Designing an Antibody Fv Against an Acyl Carrier Protein

The target is an acyl carrier protein from Rhodospirillales, or possibly one domain of that protein. Its sequence is: MLPLQDIRTGVVTALARTTDAPETGVNLSGTLDQLGVDSLAFLRLKLILEKTFGVGLPDDFGDRLATGNDVVACVADALKSPVL

The site is an exposed loop and the helix ends around it. The binder is an antibody Fv, numbered sequentially along each chain, and its starting sequence is: VH: EVQLQESGPSLVKPSQTLSLTCSVTGDSVTSDIWSWIRKFPGNKLEYMGYITDVGITVYHPSLKSRISITRDTSKNQYYLQLNSVTTEDTATYYCASGPTLVWGAGTTVTVSS VL: DIVLTQSPATLSVTPGDSVSLSCRASQSVESRLHWYQQKSHESPRLLIKYASTLESGIPSRFSGSGSGTDFTLSINSVETEDFGMYFCQQSYYASRTFGGGTKLEIK

Predicted starting complex, target first:
């Protein structure tokens, strides 16, 4: 499986692409609002993440997401085997 | 419109490395998900792995120790290497693009002494 | 791993019959379930994406339904060109998997 740092890097890239911002300005500890992700941008973020990692994200993606680090955790779960 | 064409040997000896090339026209390898899939005798399909537009690779767990998927964006190609092949690796190998697959023509590889 | 179980394994029909092919997932894949057709000596082609969306250029006699774990591919009035293998595939999990296939053959 991908190392956590590679997942973080991919999420930073996805957030930067979603918000048309430089990657250096992306702070994963920030809230999605602070990162510039409103409701419409959130739909773009989901699609970009799915393409970046080649996974499906849950339909309720975002229901419990507050920060960029929460996005990282969600992607990490999607990259694991569905067998728990 | 994306078109994919596999190329490589049709016969490989056991213990050798199988190397295949996928040539892509109509799109760039850095703009989609690029996969290798194989079909065994008996119509069983196996998703071998993929590489994403940022270079992230994901491999089938049973192949993880033997497989490598790489790309060359200047040639618009991506590649499969499968090490230490056995007769059980005899299959038709496909490259495919996208999260919903567009398939290449396929190339049959036989692993035999 | 997500197991996709396709049934029946073989379906023998006369042209003009309407048929349904089943794909059952061992866990929910939501709607990230796709259907492919493979005829003899051809590569697979995409028929239905995301459970129910007909791919451009595919005849309207094909349709898909379902979500979660139970999915159906329907062919209304089978034509002679439709005989071949049908596979489902999930793209929800990184460990992507195919079903075992259904062979549609002439009776």
């Amino acid at each position: 499986m991908l190392p956590l740092q590679d997942i973080r890097t991919g999420v930073v890239t996805a957030l930067a692409r979603t918000t048309d911002a430089p990657e250096t300005g992306v702070n994963l500890s920030g809230t999605l609002d602070q990162l510039g992700v409103d409701s419409l941008a959130f739909l773009r973020l989901k699609l970009i993440l799915e393409k970046t990692f080649g996974v499906g994200l849950p339909d309720d993606f975002g229901d419990r997401l507050a920060t960029g680090n929460d996005v990282v955790a969600c992607v990490a779960d999607a990259l694991k085997s569905p067998v728990l | 419109e994306v078109q994919l064409q596999e190329s490589g040997p049709s016969l490989v000896k056991p213990s050798q490395t199988l190397s295949l090339t996928c040539s892509v026209t109509g799109d760039s390898v850095t703009s989609d998900i690029w996969s290798w899939i194989r079909k065994f005798p008996g119509n069983k399909l196996e998703y071998m792995g993929y590489i994403t537009d940022v270079g992230i690779t994901v491999y089938h767990p049973s192949l993880k120790s033997r497989i490598s998927i790489t790309r060359d964006t200047s040639k618009n190609q991506y590649y499969l290497q499968l090490n230490s092949v056995t007769t059980e690796d005899t299959a038709t190998y496909y490259c495919a693009s996208g999260p919903t697959l567009v398939w290449g023509a396929g190339t049959t590889v036989t692993v035999s002494s | 791993d997500i197991v996709l179980t396709q049934s029946p394994a073989t379906l023998s029909v006369t042209p003009g019959d309407s048929v349904s092919l089943s794909c059952r997932a061992s866990q929910s894949v939501e709607s990230r379930l796709h259907w492919y057709q493979q005829k003899s000596h051809e590569s697979p082609r995409l028929l239905i994406k995301y459970a129910s969306t007909l791919e451009s250029g595919i005849p309207s006699r094909f349709s898909g339904s379902g979500s979660g774990t139970d999915f159906t591919l329907s062919i209304n009035s089978v034509e002679t060109e439709d005989f071949g293998m049908y596979f489902c595939q999930q793209s929800y999990y990184a460990s992507r998997t195919f079903g075992g296939g259904t062979k549609l053959e002439i009776k």

Target residues G54 to D59 form the loop, which follows a helix carrying K46, E50, K51, T52 and F53, with R17 and L79 nearby. The heavy chain meets the helix end, chiefly through CDR-H2, and the light chain lies along the loop. All structures here are computer models, and every binding outcome is predicted from them rather than measured. Each step alters the template, meaning the best design so far.

The first step, heavy-chain I56F, leaves predicted affinity about level. The isoleucine rests against target L2 and F53, and the larger ring keeps these contacts while reaching target L79. Elsewhere, heavy-chain D53 loses its salt bridge to target R17, and light-chain R32 its bridge to target D59. The added hydrophobic contact brings no net gain, and the template stays.

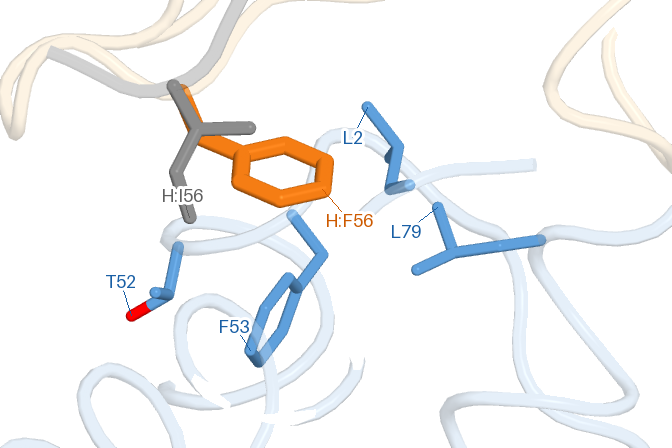
Heavy-chain I56F near target L2, F53 and L79, with the old side chain gray, the new one orange and target residues blue. Throughout, dashed lines are the polar contacts of just the one model drawn; the discussion ignores those that don't recur across predictions.

Light-chain S91N with S95H scores about the same as the template. S91 makes a backbone hydrogen bond with target G56, whereas the asparagine only grazes the loop. At position 95, where serine has no steady contact, histidine reaches target M1. Loss and gain may cancel, and neither substitution is kept.

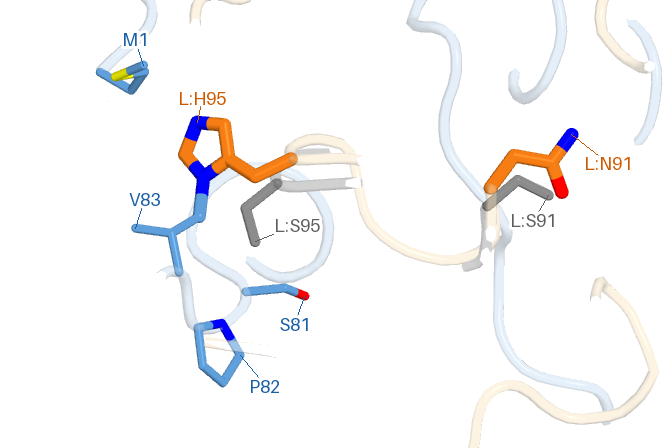
Light-chain S91N and S95H with target M1, S81, P82 and V83.

With heavy-chain T52E, predicted affinity decreases sharply. The threonine lies against target T52 and F53 and hydrogen-bonds to the backbone of target T52, but the variant cannot be placed with confidence. A longer, charged side chain probably fits poorly at a helix end, where exposed carbonyl oxygens favor hydrogen-bond donors. The threonine remains.

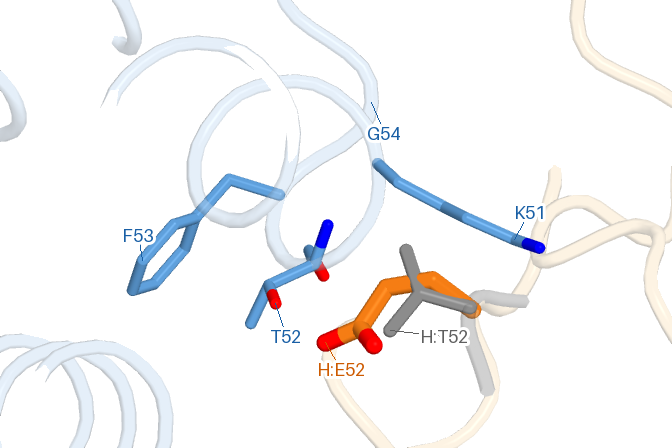
Heavy-chain T52E laid onto the template's pose, beside target K51, T52, F53 and G54.

Light-chain Y92R with R96I comes out far ahead in the prediction. Like the tyrosine, R92 contacts target P58 and bonds backbone to backbone with target G56, but it adds a side-chain hydrogen bond to the G56 backbone. I96 gives up the arginine's bond to the target G54 backbone. Meanwhile, light-chain Y93 settles against target A78, and light-chain A94 forms a backbone hydrogen bond with that residue. CDR-L3 may be better seated as a whole, though the credit cannot be divided. The pair enters the template.

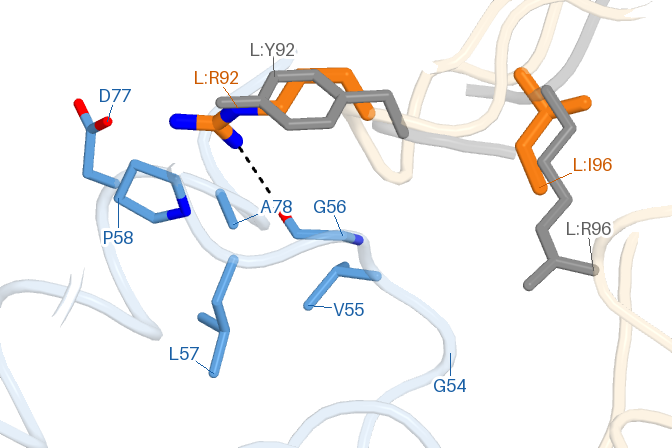
Light-chain Y92R and R96I with target G54, G56, P58, D77 and A78.

Combining heavy-chain D32E with light-chain R92F makes the design much less likely to bind, by the model. D32 has only a marginal contact with target K51, while R92 bonds to target G56 through a side chain that phenylalanine cannot imitate. That loss is a plausible cause, but no reliable pose emerges and the glutamate may contribute. Both are dropped.

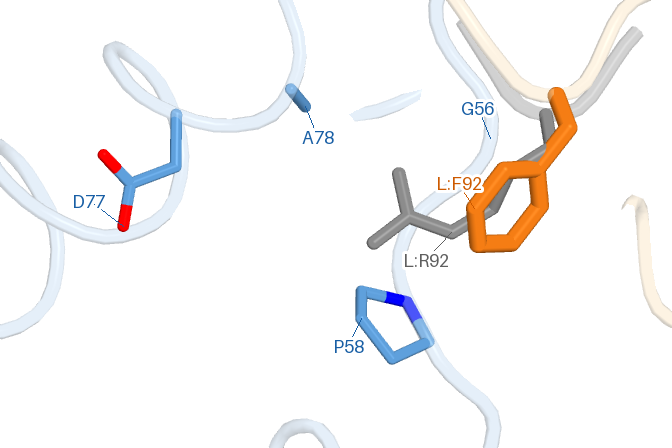
Light-chain R92F near target G56, P58, D77 and A78.

Heavy-chain S31R with light-chain Y93G scores far below the template. S31 sits at the edge of target K51, and Y93 leans on target A78. The variant's placement is uncertain, so explanations are tentative: arginine brings positive charge near a lysine, while glycine removes a ring and may loosen CDR-L3. The template is unchanged.

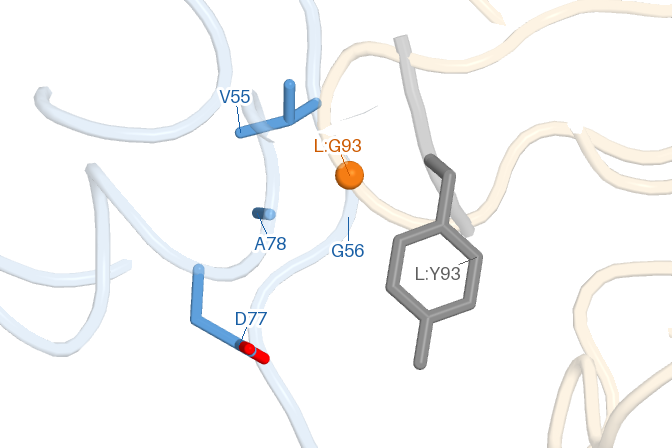
Light-chain Y93G laid onto the template's pose, near target V55, G56, D77 and A78.

On making light-chain R32Y, predicted affinity increases. The arginine forms a salt bridge with target E50 but also lies close to the positive target K46. Tyrosine hydrogen-bonds to E50, keeps the bond to the target L57 backbone, and lays its ring against E50, G56 and L57. A neutral ring seems to suit this patch of mixed charge, preserving polar contacts without the repulsion. Y32 is carried forward.

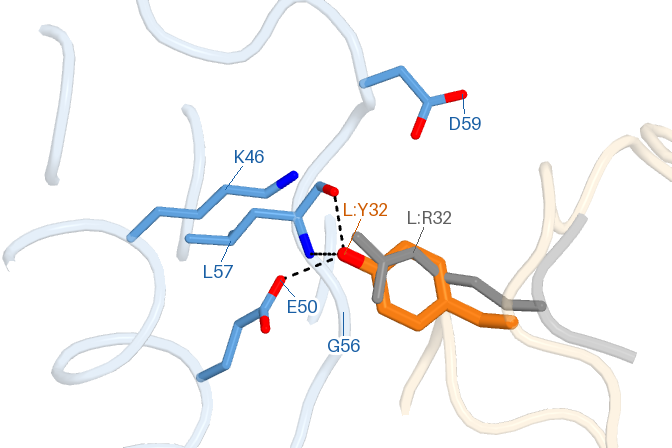
Light-chain R32Y among target K46, E50, G56, L57 and D59.

Light-chain R92V with A94P falls far behind in the prediction. In the template, R92 bonds to target G56 and now also forms a salt bridge with target D77, while A94 touches target L79 and bonds to the A78 backbone. Valine makes no lasting contact, and proline, which has no backbone NH to donate, ends up against target V83 and L84 in a different pose. Losing these anchors probably lets the binder shift, and the pair is discarded.

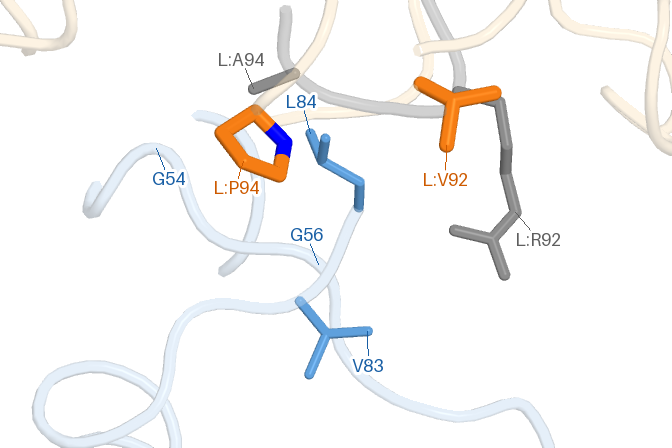
Light-chain R92V and A94P, with the old binder laid onto the new pose, near target G54, G56, V83 and L84.

Heavy-chain S31D with light-chain Y32V scores below the template. S31 hydrogen-bonds through its backbone to target K51, but the aspartate hardly reaches that lysine despite its opposite charge. Valine touches target G56, L57 and P58, yet cannot make the tyrosine's bonds to E50 and the L57 backbone. Light-chain Y50 picks up a bond to target E50, apparently without making up the difference. Neither substitution stays.

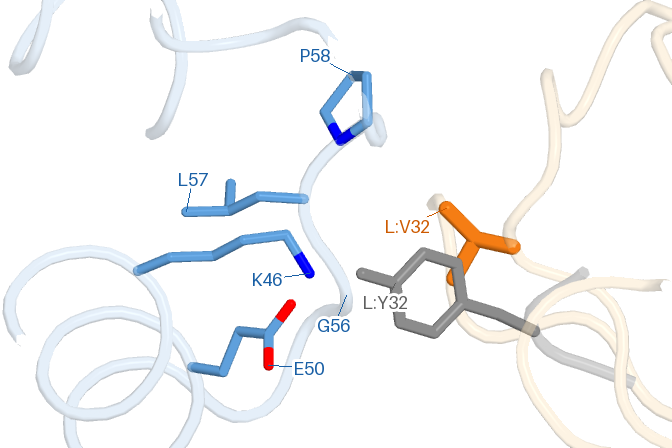
Light-chain Y32V with target K46, E50, G56, L57 and P58.

With light-chain S95P and I96K, the design is more likely to bind, by the model. I96 only brushes target G54, whereas lysine hydrogen-bonds to its backbone, as the original arginine did. Neither serine nor proline at 95 has a steady target contact, so any effect there is probably on loop shape. Light-chain R92 also gains contact with target L57. The restored bond may help, though it is not tested alone, and both substitutions join the template.

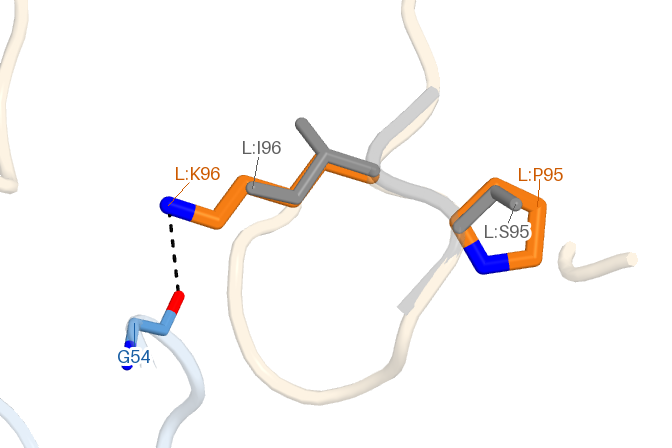
Light-chain S95P and I96K with target G54.

Light-chain R92P comes out behind in the prediction. Proline contacts target G56 and makes a backbone bond with it, but the arginine's side-chain bond, its contacts with target L57 and P58, and its salt bridge to D77 all disappear. Neighboring light-chain S91 also loses its bond to target G56. This single substitution supports a role for the long, positive side chain, although proline may also distort the loop. R92 stays.

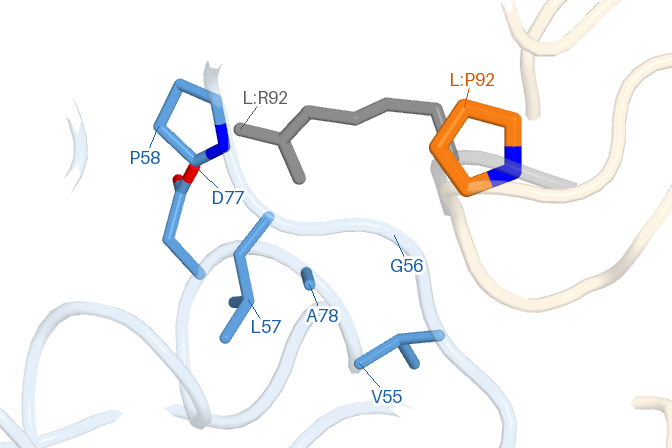
Light-chain R92P near target G56, L57, P58 and D77.

Predicted affinity is essentially unchanged by heavy-chain I56V. Valine covers target L2 and F53 just as isoleucine does. Together with the phenylalanine result, this suggests that the position accepts hydrophobic side chains of several sizes. The template keeps isoleucine.

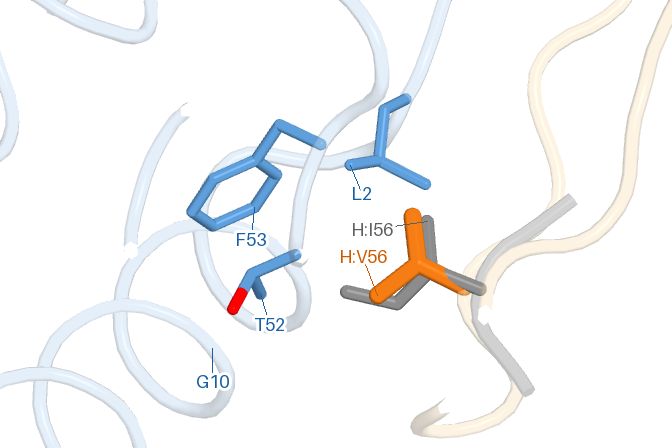
Heavy-chain I56V near target L2, G10, T52 and F53.

Heavy-chain T57D with light-chain Y93P brings a large decrease in predicted affinity. Position 57 scarcely meets target L2 in either form. Y93, however, spreads across target D77, A78 and K80, and proline retains only K80. Heavy-chain D53 also loses its salt bridge to target R17, while heavy-chain D32 gains one to target K51. The missing ring is a likely contributor, though the pairing prevents a firm assignment. Neither is adopted.

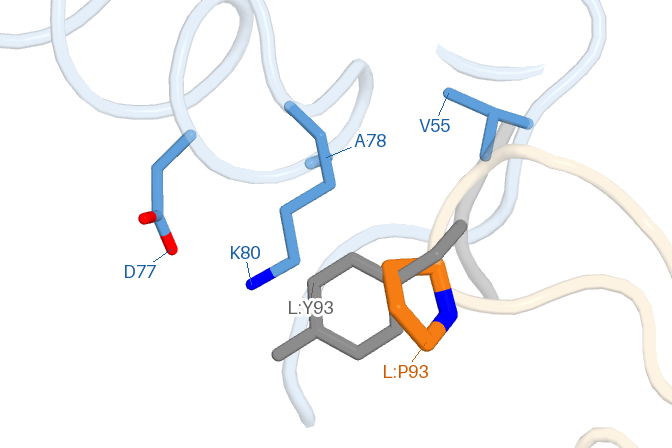
Light-chain Y93P beside target V55, D77, A78 and K80.

The design carrying heavy-chain D53S and light-chain A94P scores far below the template. Serine replaces the salt bridge to target R17 with a hydrogen bond and also bonds to the target K51 backbone. Proline trades the alanine's bond to target A78 and contact with L79 for contact with V55. Both variants containing P94 lose the A78 bond, which suggests that it matters, but each carries a second substitution. The template stands.

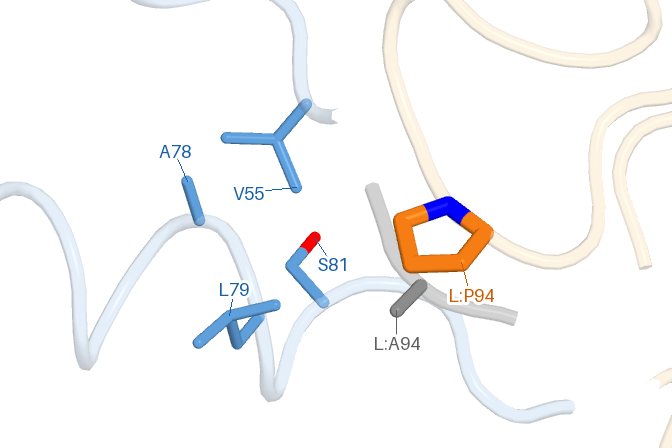
Light-chain A94P near target V55, A78, L79 and S81.

By the model, heavy-chain Y50N with D53Y is far less likely to bind. Y50 covers target F53 and G54 and hydrogen-bonds to the F53 backbone, while the shorter asparagine barely reaches G54. Tyrosine at 53 lies against target R17, K51 and T52 but gives up the salt bridge. The new packing apparently cannot replace the lost aromatic and charged contacts, and both substitutions are set aside.

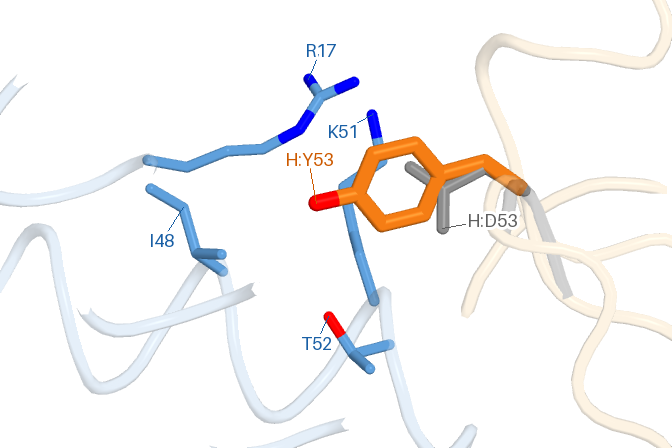
Heavy-chain D53Y with target R17, I48, K51 and T52.

Predicted affinity decreases with light-chain R92G and Y93W. Glycine makes only a backbone bond with target G56, leaving none of the arginine's side-chain contacts. Tryptophan, although larger than tyrosine, touches target A78 without D77 or K80, and light-chain S91 again loses its bond to target G56. The thinner contact along CDR-L3 may explain the result, and the pair is not kept.

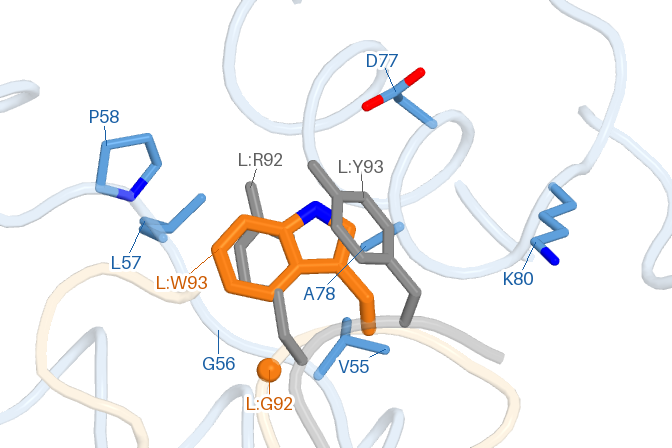
Light-chain R92G and Y93W with target G56, P58, D77, A78 and K80.

The best design overall carries light-chain R32Y, Y92R, S95P and R96K, the last reached by way of isoleucine, with the heavy chain unchanged. It comes out far ahead of the starting design in the prediction, and its interface is modeled with confidence. Its sequence is: VH: EVQLQESGPSLVKPSQTLSLTCSVTGDSVTSDIWSWIRKFPGNKLEYMGYITDVGITVYHPSLKSRISITRDTSKNQYYLQLNSVTTEDTATYYCASGPTLVWGAGTTVTVSS VL: DIVLTQSPATLSVTPGDSVSLSCRASQSVESYLHWYQQKSHESPRLLIKYASTLESGIPSRFSGSGSGTDFTLSINSVETEDFGMYFCQQSRYAPKTFGGGTKLEIK

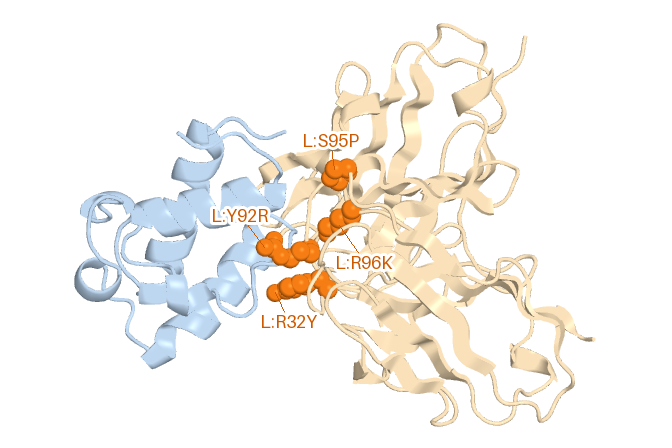
The final complex, with the target pale blue, the binder pale orange and side chains that differ from the start as orange spheres.

For this target, the predictions favor a binder that hydrogen-bonds to the exposed backbone from T52 to D59 and packs closely around it. In the light chain, they favor a neutral aromatic donor at 32, beside target K46 and E50, and arginine at 92, reaching target G56 and D77. The supporting positions, judged only in pairs, are tyrosine at 93, alanine at 94 with its backbone free to bond to target A78, and proline at 95 with lysine at 96, the lysine reaching target G54. In the heavy chain, the favored design keeps tyrosine at 50 over target F53, a small polar threonine at 52, aspartate at 53 facing target R17, and a hydrophobic residue at 56, where size matters little.

The predictions argue against glutamate at heavy-chain 52, arginine at light-chain 32 and proline at light-chain 92. With less certainty, they also disfavor other nonpolar residues or glycine at light-chain 92, removing the rings at heavy-chain 50 or light-chain 32 and 93, and placing proline at light-chain 94.